# A nanobody against a helix and strand of a DUF503 protein

The site on this DUF503 domain-containing protein from Bacillota poses a mixed chemical problem. A helix rich in glutamate runs beside a strand bearing valines, so a binder must accommodate negative charge, nonpolar surface and backbone hydrogen-bonding groups within one patch.

Target sequence: MIVGTAKIYLYANWVHSLKEKRMVIKSIIGKAKHRFNISIAEIENQDYHQSIVIGIACVSNSTRMANTVIQNVIEFIEENTEAVVEKVETEIL

Starting nanobody: QVQLVESGGGLVQAEGSLRLSCLVSGDLFSNHPMGWYRQAPGKQREFVARIFSSGKIKYADSVRGRFTISKDNSKKTLYLQMGSLQPEDTAVYYCRLLSLTIYWGQGTQVTVSS

Every structure, gain, loss and tie described here is a computational estimate, not a measurement. Numbering is sequential along each chain rather than by an antibody scheme. Each step mutates the incumbent, the best binder so far, and is compared with it.

## 1. Lys58Glu

If Lys58Glu is applied, predicted binding stays flat. In CDR2, Lys58 hydrogen-bonds to the backbone of target Glu79, whereas glutamate finds no lasting partner. That bond appears dispensable, and the incumbent stays.

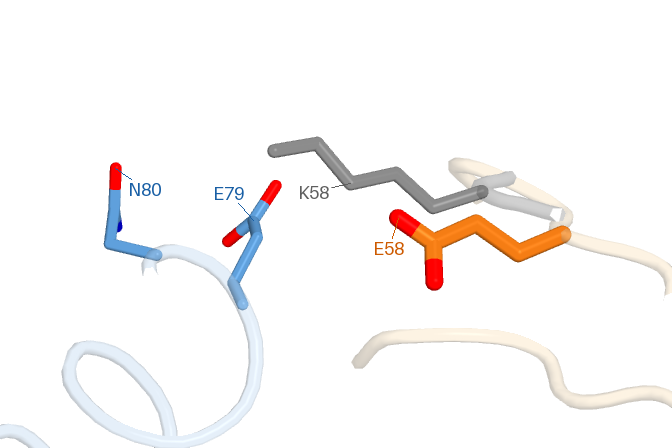
Lys58Glu near target Glu79 and Asn80, with the old side chain gray, the new one orange and target residues blue. Each close-up shows one of several predicted models, with close polar atoms joined by dashes; only those that persist from model to model count as bonds in the text.

## 2. Ile102Tyr

Should the binder carry Ile102Tyr, its predicted affinity falls. Ile102 in CDR3 lies along the target strand from Val85 to Val88, but tyrosine only grazes Val88, and binder Leu100 loses target Thr90. A new salt bridge from binder Arg45 to target Glu86 does not compensate. The ring probably fits this strand poorly.

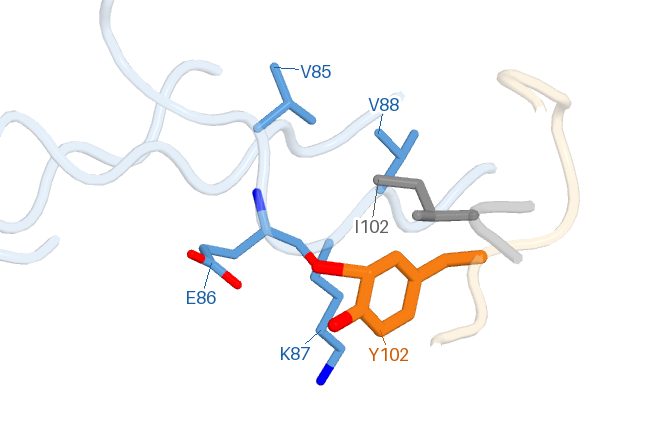
Ile102Tyr beside target Val85, Glu86, Lys87 and Val88.

## 3. Leu98Arg and Ser99Asp

The Leu98Arg, Ser99Asp variant is predicted to be about as able to bind as the incumbent. Arg98 preserves this CDR3 position's packing against target Ile74 and Glu78, plausibly through its aliphatic stem, and adds a salt bridge to Glu78. Asp99, like serine, only brushes target Gln71. With no net gain, neither is kept.

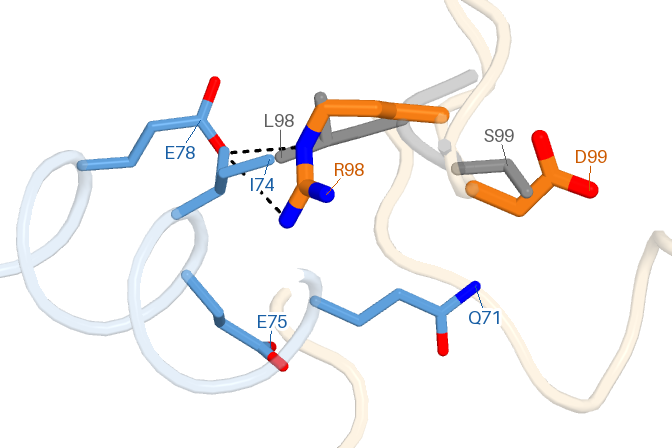
Leu98Arg and Ser99Asp near target Gln71, Ile74, Glu75 and Glu78.

## 4. Ser54Ile and Arg96Leu

With Ser54Ile and Arg96Leu installed, the binder is predicted to be far inferior and cannot be placed reliably. Ser54 in CDR2 hardly meets target Glu75, while Arg96 in CDR3 forms a salt bridge with target Glu78 and a hydrogen bond to the Val85 backbone. Leucine can make neither, which makes it the likelier cause, though the two mutations are not separated.

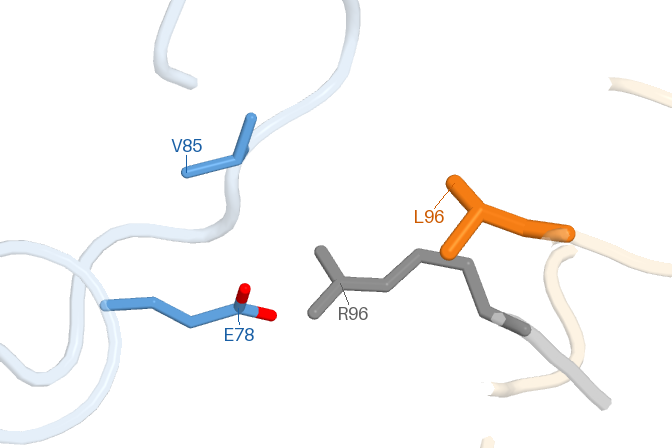
Arg96Leu near target Glu78 and Val85.

## 5. Ser53Ile and Leu100Thr

For Ser53Ile with Leu100Thr, the prediction is much looser binding. Ser53 hydrogen-bonds to target Glu75, and isoleucine replaces those bonds with simple packing. Leu100 nestles among target Asn67, Ile70, Gln71 and Thr90, whereas the smaller threonine makes only a backbone hydrogen bond to Thr90. Either loss could account for the drop.

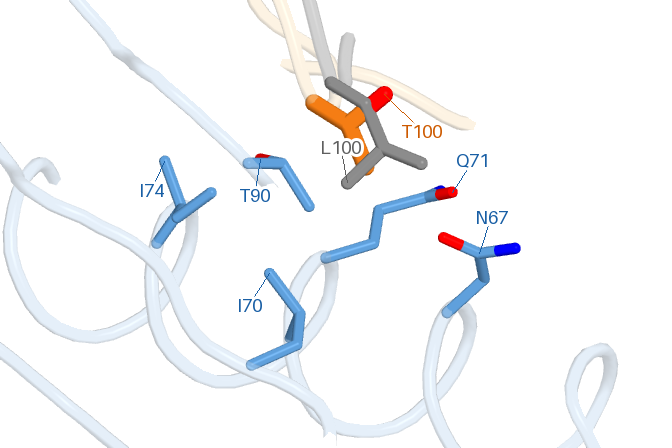
Leu100Thr among target Asn67, Ile70, Gln71, Ile74 and Thr90.

## 6. Ile102Gly

Introducing Ile102Gly sharply lowers predicted binding and leaves the binder's placement uncertain. Glycine removes the side chain that covers target Val85 through Val88 and may also loosen CDR3. As a lone mutation, it shows how heavily the modelled complex depends on this position.

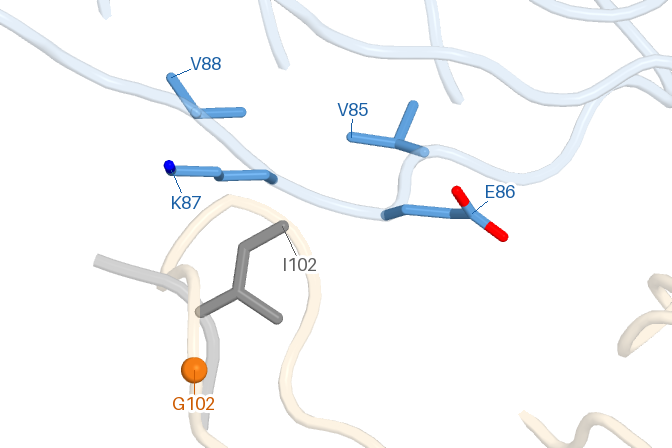
Ile102Gly beside the target strand from Val85 to Val88.

## 7. Leu98Tyr and Ile102Trp

If Leu98Tyr and Ile102Trp are applied, predicted binding goes down steeply, and no dependable complex emerges. Large rings replace the aliphatic side chains that meet target Ile74 and Glu78 on the helix and Val85 through Val88 on the strand. Poor fit at 102 would agree with step 2, but Tyr98 may contribute.

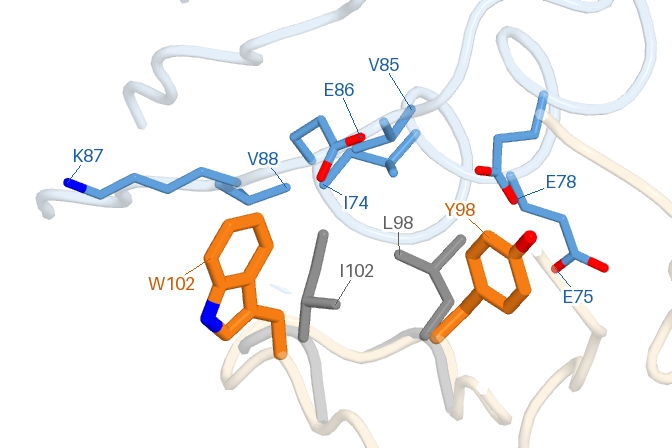
Leu98Tyr and Ile102Trp, laid onto the earlier design's pose, near target Ile74, Glu78 and Val85 through Val88.

## 8. Leu98Ala and Leu100Phe

Should the binder carry Leu98Ala and Leu100Phe, its predicted affinity falls a long way, with no trustworthy binding geometry. Alanine is probably too short to cover target Ile74 as leucine does, and phenylalanine may be too bulky beside target Ile70 and Thr90. Their effects cannot be disentangled.

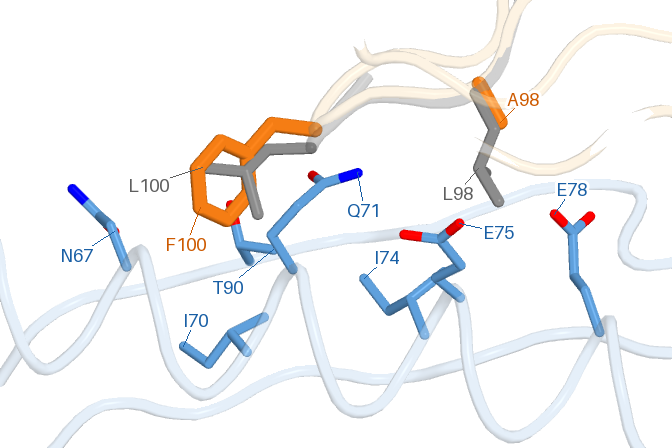
Leu98Ala and Leu100Phe near target Ile70, Ile74, Glu78 and Thr90.

## 9. Lys58Tyr and Ile102Val

The Lys58Tyr, Ile102Val variant is predicted to bind about as well as the incumbent. Tyr58 rests against target Glu79 and hydrogen-bonds to it, replacing lysine's bond to that backbone. Val102 gives up target Val85 but retains Glu86 through Val88, and binder Trp104 gains a hydrogen bond to the Glu86 backbone. A smaller branched side chain seems tolerable in this pairing. The starting design remains the incumbent.

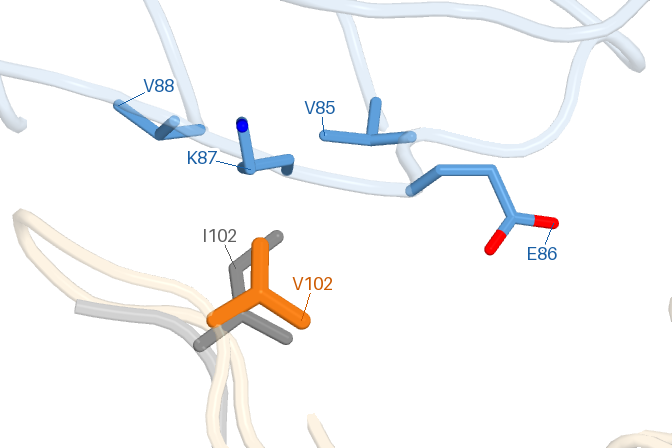
Ile102Val beside target Val85, Glu86, Lys87 and Val88.

## 10. Pro33Arg and Ile102Arg

With Pro33Arg and Ile102Arg installed, the binder is expected to be much weaker, and its position is unresolved. Pro33 in CDR1 sits against target Glu75, and Ile102 against the strand. Although glutamates adjoin both positions, long charged side chains may be poor substitutes for compact nonpolar ones, at either or both.

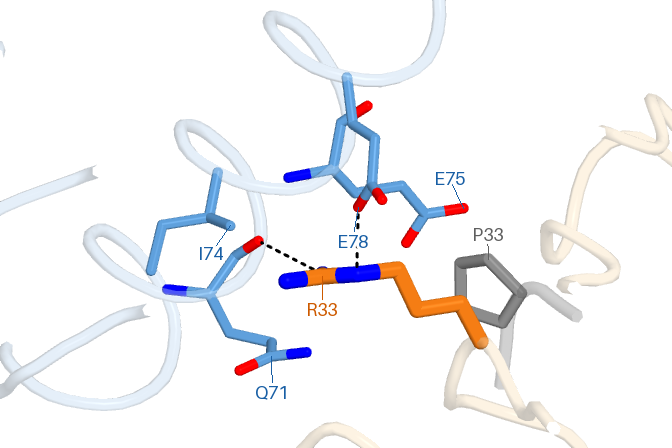
Pro33Arg near target Gln71, Ile74, Glu75 and Glu78.

## 11. His32Tyr and Thr101Arg

For His32Tyr with Thr101Arg, the prediction is tighter binding. In CDR1, histidine's hydrogen bond to target Gln71 gives way to tyrosine packing against that residue. Arg101 skims target Val88, where threonine has no persistent contact, and binder Lys58 gains a salt bridge to target Glu82. These modest changes do not single out a cause. Both mutations enter the incumbent.

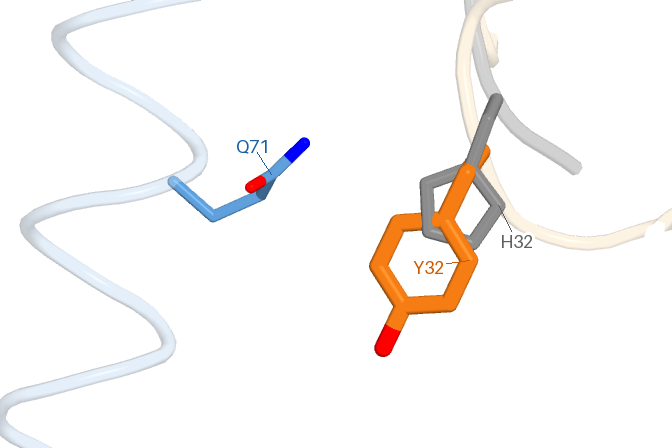
His32Tyr beside target Gln71.

## 12. Pro33Val and Leu100Tyr

Introducing Pro33Val and Leu100Tyr greatly lowers predicted binding. Val33 still meets target Glu75, as proline does. Tyr100, however, loses leucine's packing with target Ile70 and Thr90, and the backbone hydrogen bonds from binder positions 98 and 100 to target Gln71 disappear. The ring may unseat CDR3, though losing proline could also matter.

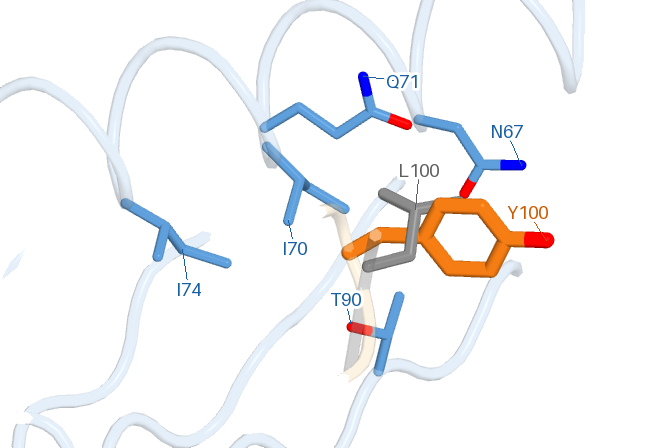
Leu100Tyr among target Asn67, Ile70, Gln71, Ile74 and Thr90.

## 13. Phe52Gln and Lys58Ser

If Phe52Gln and Lys58Ser are applied, predicted binding stays roughly level. Phe52 leans on target Glu78 and Glu79, while glutamine keeps only Glu79 and adds a hydrogen bond to it. Ser58 forfeits the salt bridge to target Glu82, but binder Arg50 gains one to Glu79. This part of CDR2 seems able to trade contacts. The incumbent is unchanged.

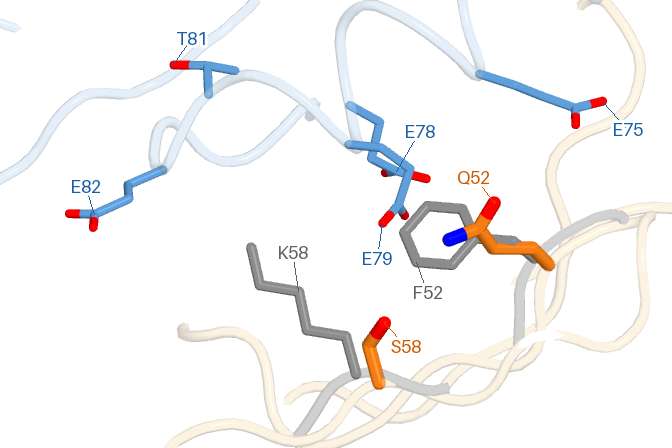
Phe52Gln and Lys58Ser near target Glu75, Glu78, Glu79 and Glu82.

## 14. Ser99Tyr

Should the binder carry Ser99Tyr, its predicted affinity rises. Serine scarcely reaches target Gln71, whereas tyrosine lies against it. The ring plausibly covers helix surface that serine, and the aspartate of step 3, leave open. The gain belongs to this mutation alone, and it is carried forward.

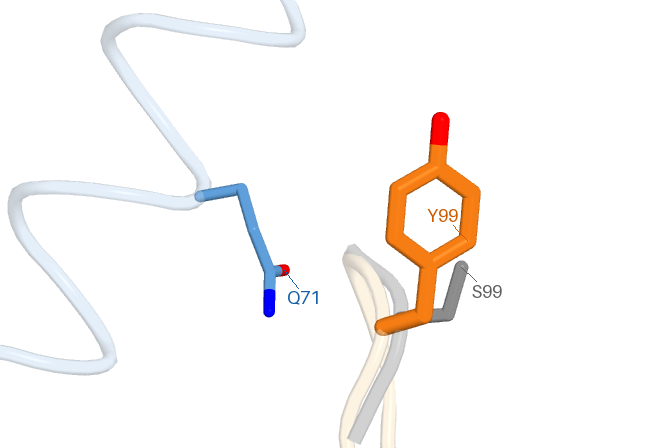
Ser99Tyr beside target Gln71.

## 15. Leu100Ile

The Leu100Ile variant is predicted to be less able to bind. Isoleucine keeps the backbone hydrogen bonds to target Gln71 and Thr90 but no longer reaches Ile70, and binder Tyr99 loses its contact with Gln71. Because the two side chains are isomers, shape is the likely issue: branching nearer the backbone seems to suit this spot less well.

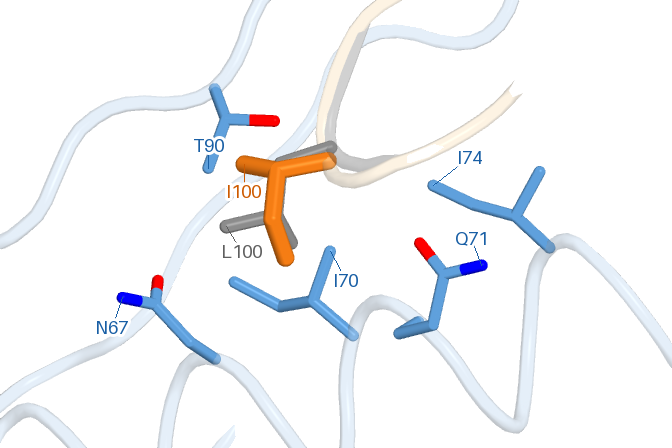
Leu100Ile among target Asn67, Ile70, Gln71, Ile74 and Thr90.

## 16. Tyr32Asn and Ile102Leu

With Tyr32Asn and Ile102Leu installed, the binder is predicted to be superior. Asn32 largely gives up tyrosine's contact with target Gln71. Leu102 spans target Val85 through Val88, whereas the incumbent's isoleucine stops at Lys87. Binder Phe52 and Ser53 also gain contacts with target Glu75, and framework Gln44 with target Tyr11. Fuller strand coverage may help, but neither mutation is tested alone. Both are kept.

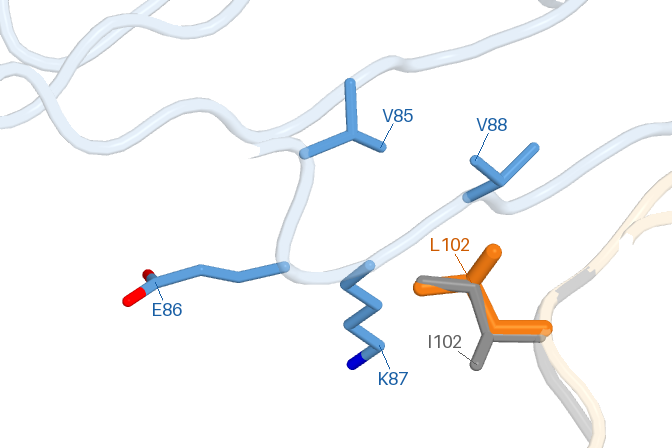
Ile102Leu beside target Val85, Glu86, Lys87 and Val88.

## 17. Pro33Ala and Arg101Tyr

For Pro33Ala with Arg101Tyr, the prediction is looser binding. Ala33 maintains proline's contact with target Glu75, although binder Phe52 loses its own. Tyr101 hydrogen-bonds to target Thr90 and its backbone, where arginine merely skims Val88. The contacts do not clearly explain the decline, and neither mutation is kept.

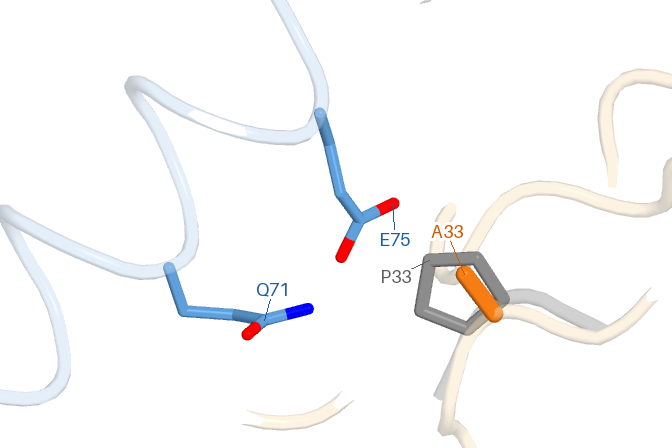
Pro33Ala near target Gln71 and Glu75.

## The resulting design

The best design is the incumbent from step 16, carrying His32Asn, Ser99Tyr, Thr101Arg and Ile102Leu relative to the start. Its predicted binding is far better, and its interface is modelled with confidence.

Final nanobody: QVQLVESGGGLVQAEGSLRLSCLVSGDLFSNNPMGWYRQAPGKQREFVARIFSSGKIKYADSVRGRFTISKDNSKKTLYLQMGSLQPEDTAVYYCRLLYLRLYWGQGTQVTVSS

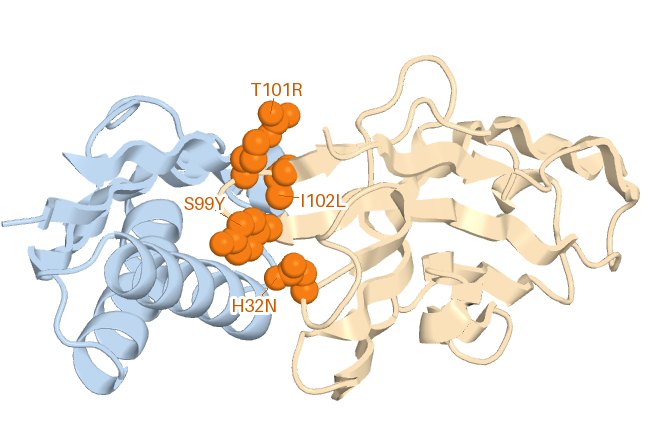
The final complex, with the target pale blue, the binder pale orange and side chains that differ from the start as orange spheres.

## What this target wants

The predictions favor an interface carried by CDR3. Position 100 prefers leucine, which reaches target Ile70 while its backbone bonds to Gln71 and Thr90. Position 102 needs a branched aliphatic side chain along the target strand from Val85 to Val88, with leucine in the best design. Tyrosine at 99 covers target Gln71, and a leucine or arginine at 98 covers Ile74.

On the acidic stretch of helix, the favored designs keep Arg50 and Arg96 paired with target Glu78, and Ser53 and Pro33 against target Glu75, though none of these is tested alone. Positions 32 and 58 appear more permissive.

The predictions argue against aromatic rings at 100 or 102, glycine at 102, and even isoleucine at 100. Extra salt bridges or hydrogen bonds do not reliably improve computed binding, and they seem a poor exchange for close aliphatic fit.